User: The target is a YugN-like family protein from Paenibacillus.

Target sequence: MIFENTGLDGIKSDLAYLDESAEKVGFVRWQWEYYRATYDYKIEDNNSEYFLRINTRALEGKLERPDTVLAIEAVYMGRATFPHGLEYESPIPSQVLSQANQKLNELKKLLEA

Starting minibinder: QSLKEKLKKIPFIIYEEEALKILDKEDIVLSKISSKHEKKKMIMYFSNLLDEAYYYYMYILKLIQ

A model of the two together, with the target as the first chain:
């Protein structure tokens, strides 16, 4: 499920502030290389796990410095599959979606402050 | 370097090469897409491929342990 109207798309933050804000809300950062990172939030429901994922990209330079500026590119959610990965075919339960929207609003408030 | 350290380097090199190939493909695909929605769909797809590459790296590290 893609979140289209969160108000997060294109928000910019330096790495240090984004990490701090995301951690306060409960997100965990992952990265595969120096120019892109994801922020993941796990939500459990009826023996299923869902991940709310925020993809970011460095506007300039590498994700090595606390002052590196990141932009949010996409916000989406999928159901965790065994042994790894997300699938996007399952409908998101309403309680999971409600929690996801709450966390996105919490993060947005921190990033707009 | 110990033999154990040398053995750990090989899985990381393989993982890094695979991740770089995935990221190069993503850059090419995204450069051809004008729709914001379609770009986000491809970002989701490539993020899963990167997660898969990382999973196999971690799995290999456990086998060497």
């Amino acid at each position: 499920m893609i979140f289209e109207n969160t108000g997060l798309d294109g928000i910019k933050s330096d790495l240090a502030y984004l990490d701090e804000s995301a951690e306060k809300v409960g997100f965990v950062r992952w990265q595969w290389e120096y120019y892109r990172a994801t922020y993941d939030y796990k939500i459990e429901d009826n023996n299923s796990e869902y991940f709310l994922r925020i993809n970011t990209r460095a506007l300039e330079g590498k994700l090595e410095r606390p002052d590196t500026v990141l932009a949010i590119e996409a916000v989406y959610m999928g159901r965790a599959t065994f042994p790894h990965g997300l699938e996007y075919e399952s409908p998101i339960p309403s309680q999971v979606l409600s929690q996801a929207n709450q966390k996105l609003n919490e993060l947005k408030k921190l990033l707009e402050a | 370097q110990s033999l154990k350290e040398k053995l750990k380097k090989i899985p990381f090199i393989i993982y890094e090469e695979e991740a770089l190939k995935i990221l190069d493909k993503e850059d090419i695909v995204l450069s051809k897409i004008s729709s914001k929605h379609e770009k986000k769909k491809m970002i989701m797809y490539f993020s899963n491929l990167l997660d898969e590459a990382y999973y196999y790296y971690m799995y290999i590290l456990k086998l060497i342990q």

Advisor: All structures and outcomes here are computed predictions, untested by experiment.

User: What does S47Q do in the binder?

Advisor: S47, on helix 2, hydrogen bonds to the target's Y76. The mutation is expected to enhance affinity. Q47 instead hydrogen bonds to target N55 and rests against T38 and R53, so its longer polar side chain probably fills this space better. This mutant becomes the parent sequence, the design to build on and compare against.

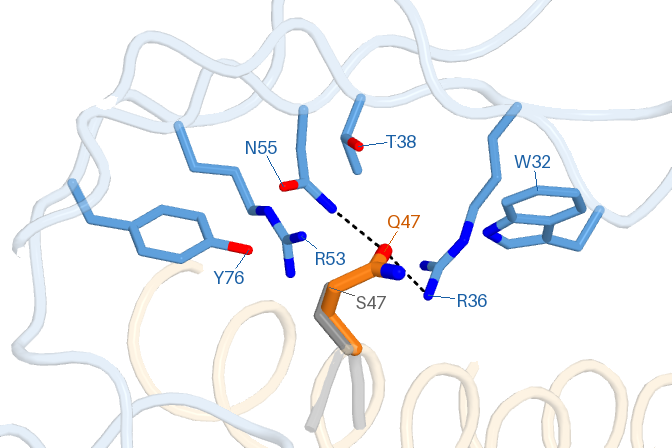
S47Q, with the old side chain gray, the new one orange, and target residues including T38, R53, N55 and Y76 blue. In every panel, a dashed line is a polar contact in that particular model; only those that persist from model to model count as bonds in the text.

User: What about P11T?

Advisor: P11, on helix 1, has no lasting contact with the target. Threonine is predicted to boost binding and is carried forward. It makes no steady contact either, so the interface doesn't explain the gain; replacing proline may help the helix.

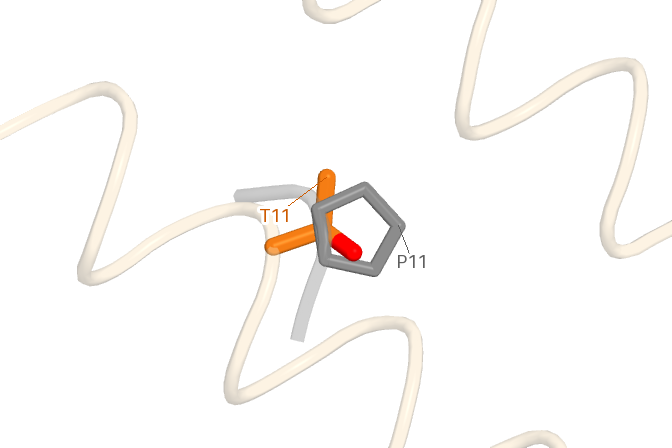
P11T, with no target residue close enough to draw.

User: And S31E?

Advisor: S31 is another helix 1 residue without a steady partner. Predicted binding is about the same, so the parent sequence stays. E31 finds no partner either. Elsewhere, binder D27 gains a salt bridge to target R36 while binder E26 loses one to target R57, possibly an even trade.

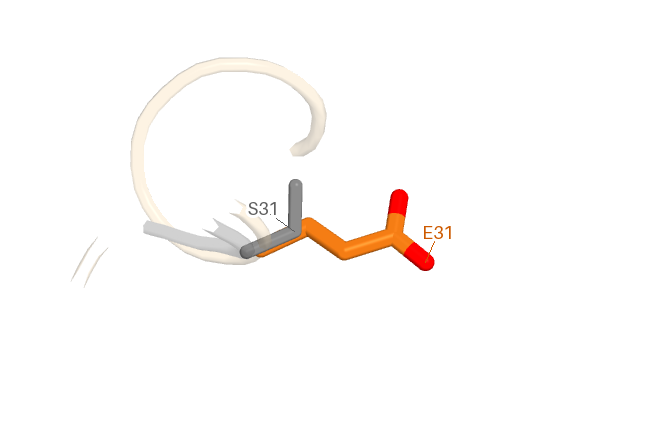
S31E, with no target residue in range.

User: How does M44L+Q47N fare?

Advisor: On helix 2, M44 lies against target I2, Y76 and Y88, while Q47 meets target T38, R53 and N55. The pair is expected to reduce affinity sharply and is dropped. L44 keeps methionine's partners. N47 hydrogen bonds to target N55 and Y76 and touches W32, but leaves T38 and R53; binder Y54 moves from target W32 to W30. The shorter side chains may fit less snugly, though neither can be blamed alone.

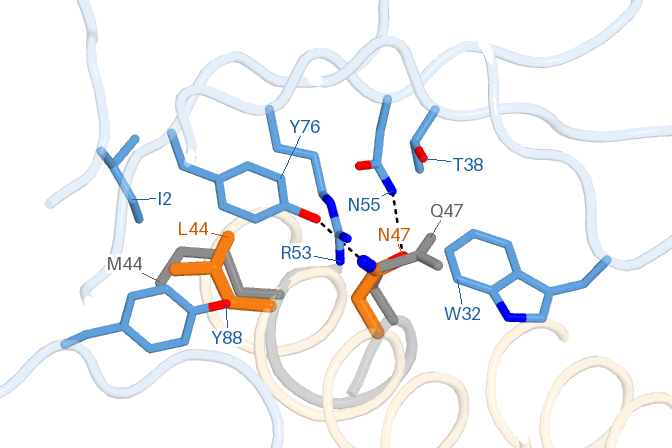
M44L+Q47N among target I2, W32, T38, R53, N55, Y76 and Y88.

User: What happens with I13T?

Advisor: I13, on helix 1, doesn't consistently touch the target. Expected affinity is essentially unchanged, and isoleucine stays. T13 also lacks a steady contact, which may be why the added polarity matters little.

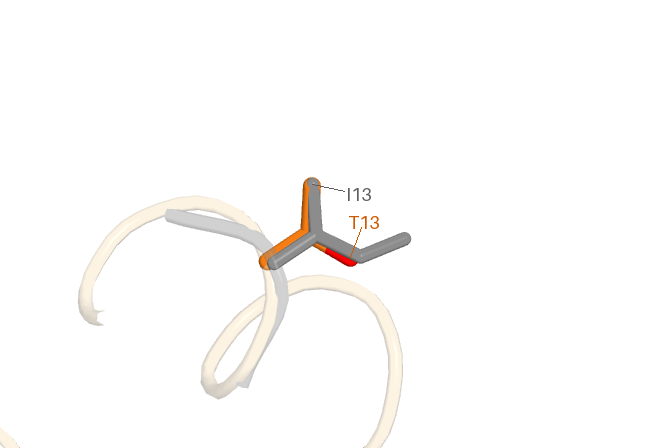
I13T, with no target residue near enough to show.

User: And E52D?

Advisor: E52, on helix 2, leans on target H84. The mutant is predicted to bind about as well as the parent sequence and isn't kept. D52 holds that contact and adds a hydrogen bond to it, while binder D27 gains a salt bridge to target R36. Either acid seems long enough, and extra bonds need not bring a gain.

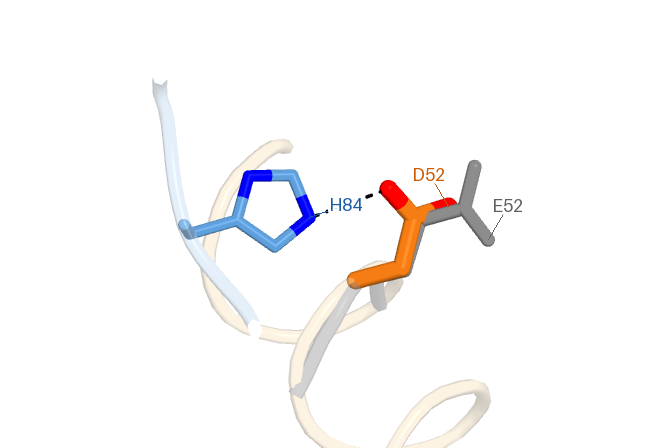
E52D beside target H84.

User: What does Y15K do?

Advisor: Y15, on helix 1, hydrogen bonds to the backbone of target W32. Lysine is predicted to diminish binding, so tyrosine stays. K15 has no stable contact, and the binder shifts: its E16 picks up target Y35 and K62, while its L23 leaves target E33. The tyrosine's bond probably helps position helix 1.

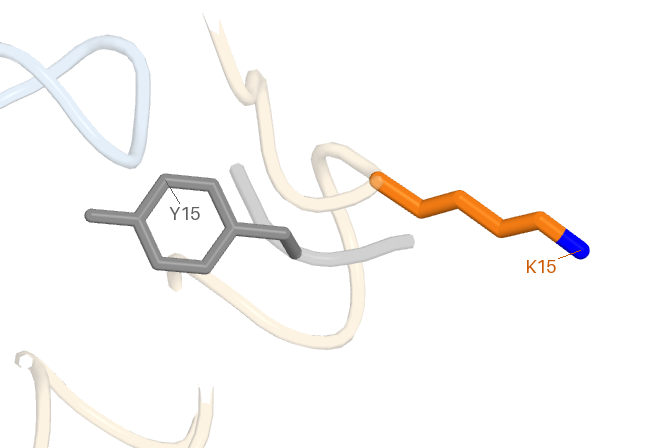
Y15K, with the old binder laid onto the new pose and no target residue close enough to draw.

User: What about E26R+L50V?

Advisor: E26, on helix 1, forms salt bridges with target R36 and R57; L50, on helix 2, only grazes target W32 and R36. Together the mutations are expected to enhance affinity greatly, and both enter the parent sequence. R26 forms a salt bridge with target E73, despite lying near the positive R36, and V50 settles against target W32. Binder E16 and A19 also gain contact with target E33, and E16 with target Y34. The new charge pairing and smaller hydrophobic side chain may seat the helices better, but their contributions can't be separated.

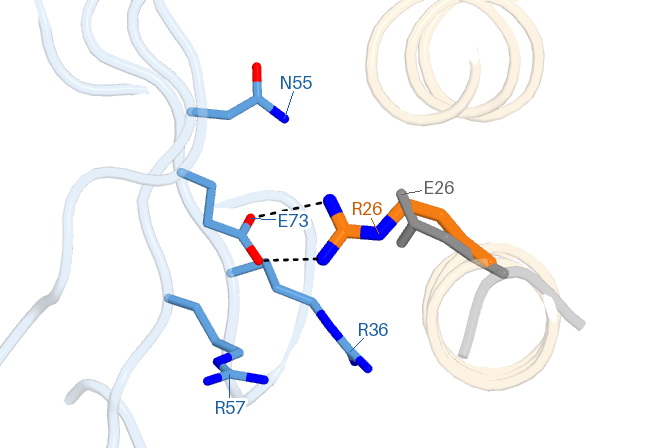
E26R with target R36, N55, R57 and E73.

User: And D51N?

Advisor: D51, on helix 2, makes a salt bridge with target R53 and touches G85. The mutation is predicted to diminish binding severely and is discarded. N51 lies against target W30 and H84 instead, and binder E16 and A19 lose their packing on the target. Asparagine is nearly the same size but neutral, which points to the lost charge.

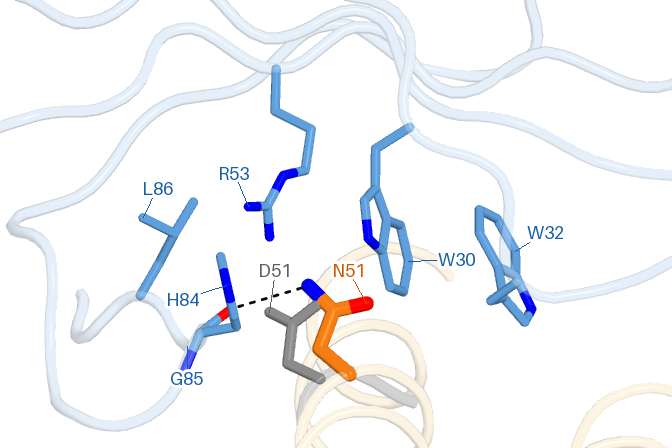
D51N with target residues including W30, R53, H84 and G85.

User: How about D24E?

Advisor: D24, on helix 1, forms a salt bridge with target R36. Glutamate is expected to reduce affinity steeply, so aspartate remains. E24 has no steady partner, and binder L23 loses its backbone hydrogen bond to target R36. With the charge unchanged, the extra length probably spoils the geometry.

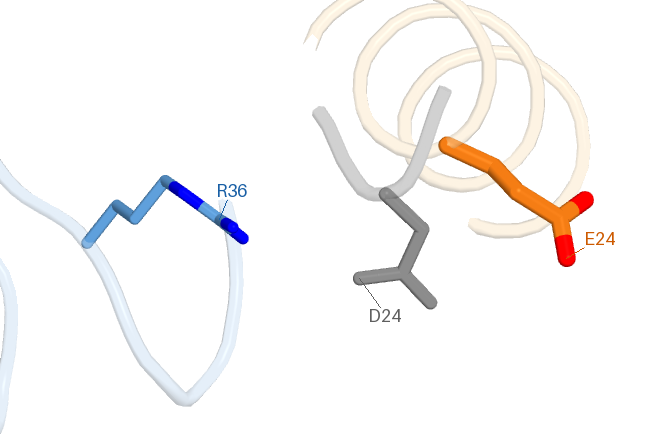
D24E beside target R36.

User: What does R26N do?

Advisor: R26 pairs with target E73, close to R36. This mutation is predicted to diminish binding greatly and isn't adopted. N26 holds no lasting contact, and binder E16, A19 and L20 lose packing around target E33 and Y34. A short, neutral side chain apparently can't replace the salt bridge.

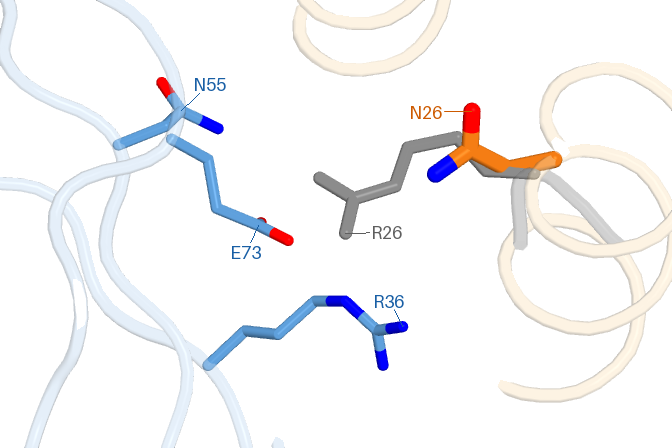
R26N with target R36, N55 and E73.

User: And D51S?

Advisor: D51 is the acid that meets target R53 and G85. Serine is expected to reduce affinity heavily, and the parent sequence stands. S51 merely brushes target W32 and H84, while binder E16 loses its packing on target E33 and binder L23 its backbone bond to target R36. As with asparagine, the missing negative charge is the likely cause.

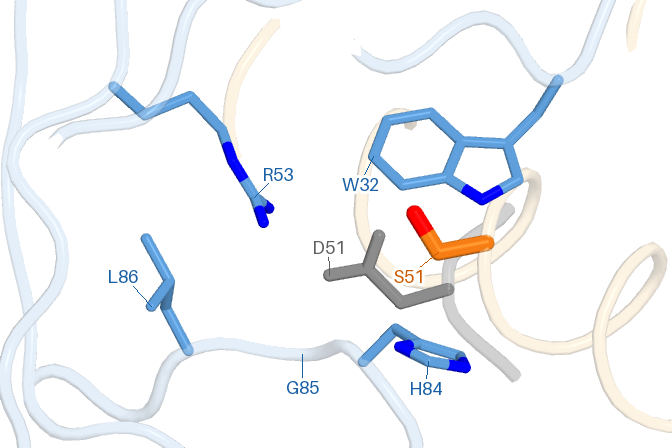
D51S with target W32, R53, H84, G85 and L86.

User: What about R26W?

Advisor: R26 supplies the positive charge opposite target E73. Tryptophan is predicted to diminish binding by a wide margin, so arginine stays. W26 rests on target W32 and R36, but the salt bridge disappears, along with packing by binder E16 and A19. Bulk seems no substitute for charge here.

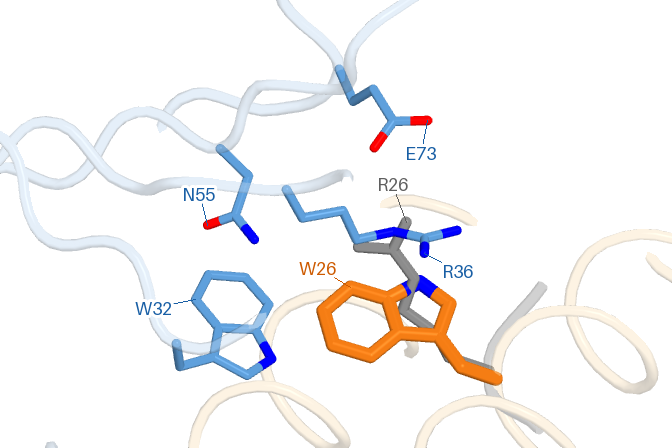
R26W with target W32, R36, N55 and E73.

User: How does M44N+Y55F fare?

Advisor: M44 nestles among target I2, Y76 and Y88, and Y55, further along helix 2, lies against target P83 and H84. The pair is expected to reduce affinity drastically and is set aside. The mutant can't be placed reliably on the target, so its contacts are unknown. Putting polar asparagine in a hydrophobic patch is a plausible cause, but losing the tyrosine hydroxyl could also matter.

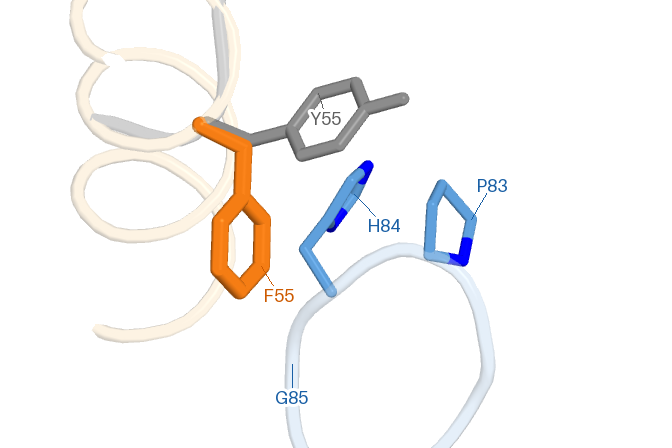
Y55F, with the mutant laid onto the earlier design's pose, beside target P83, H84 and G85.

User: And L20M?

Advisor: L20, on helix 1, touches target Y34 and Y35. Predicted binding hardly changes, and leucine is retained. M20 contacts target E33 and Y34, suggesting that either hydrophobic side chain can cover this surface.

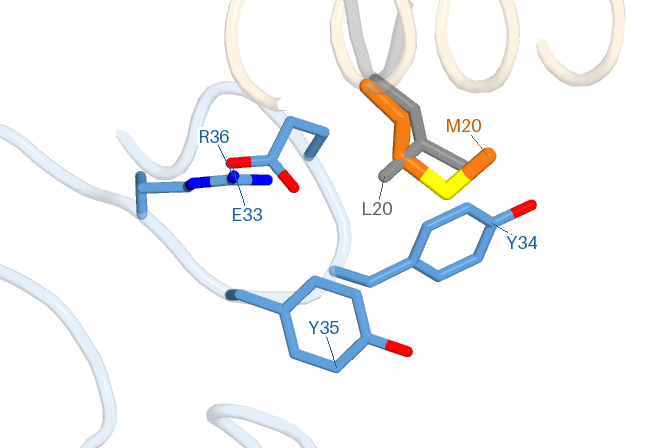
L20M with target E33, Y34, Y35 and R36.

User: What happens with L23E+Q47W?

Advisor: L23, on helix 1, sits against target E33 and R36, and its backbone hydrogen bonds to the latter. Q47 touches target W32, T38 and R53 and hydrogen bonds to N55. The combination is predicted to diminish binding sharply and isn't kept. No trustworthy arrangement of the complex emerges. Glutamate might repel target E33, or tryptophan might crowd its site, but neither effect is isolated.

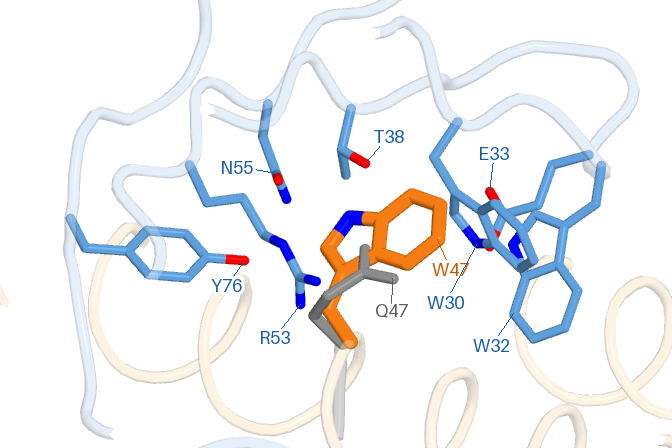
Q47W with target residues including W32, T38, R53 and N55.

User: What does Y15K do in the current parent sequence?

Advisor: Y15 still hydrogen bonds to the backbone of target W32. This time lysine is expected to reduce affinity greatly, and tyrosine again stays. K15 finds no steady partner, and binder E16 and A19 lose their packing around target E33 and Y34. Binder R26, K41 and V50 gain contacts with target R36, I2 and W30, respectively, apparently without making up for a loosened helix 1.

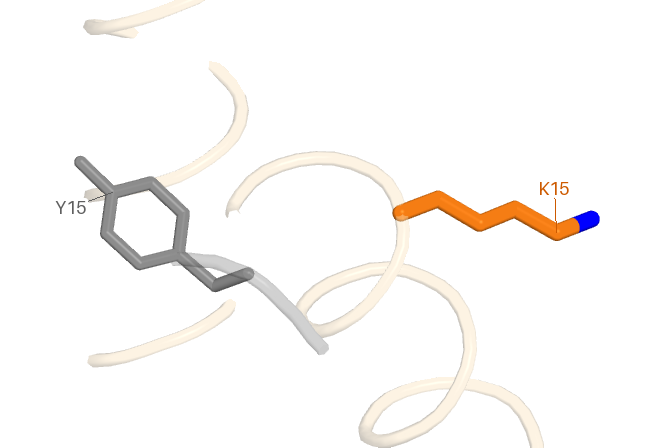
Y15K in the current parent sequence, with the old binder laid onto the new pose and no target residue in range.

User: Which design is best overall?

Advisor: The one carrying P11T+E26R+S47Q+L50V. These mutations together are expected to enhance affinity greatly over the start, and the interface is predicted with confidence.

Final sequence: QSLKEKLKKITFIIYEEEALKILDKRDIVLSKISSKHEKKKMIMYFQNLVDEAYYYYMYILKLIQ

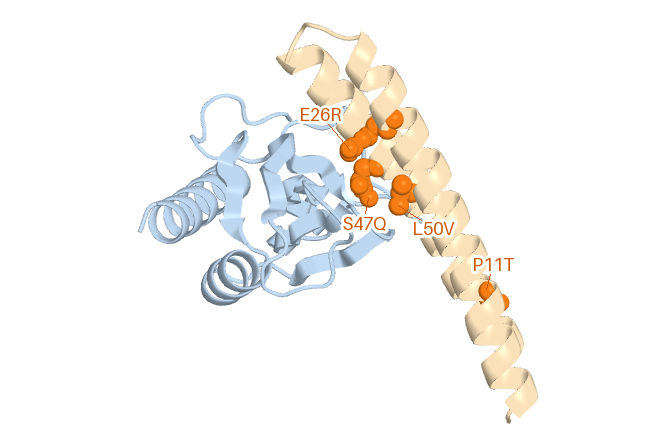
The final complex, with the target pale blue, the binder pale orange and the side chains that differ from the start as orange spheres.

User: What does this target want from a binder?

Advisor: The predictions favor precisely placed charges: aspartate at binder position 51 for target R53, aspartate at 24 for target R36, and arginine at 26 for target E73. They also favor tyrosine at 15 to bond with the target's W32 backbone, and glutamine at 47 to bond with target N55 while reaching T38 and R53.

Around these, the modelled interface uses hydrophobic and aromatic side chains, though their individual contributions are untested: binder M44 on target I2, Y76 and Y88, binder V50 on target W32, binder L23 on target E33 and R36, and binder Y55 on target P83 and H84. Binder positions 20 and 52 tolerate the conservative swaps tried. Away from the interface, threonine is favored over proline at 11.

The predictions argue against neutralizing binder D51 or R26, lengthening D24, or putting lysine at 15, and against the pairs M44L+Q47N, M44N+Y55F and L23E+Q47W.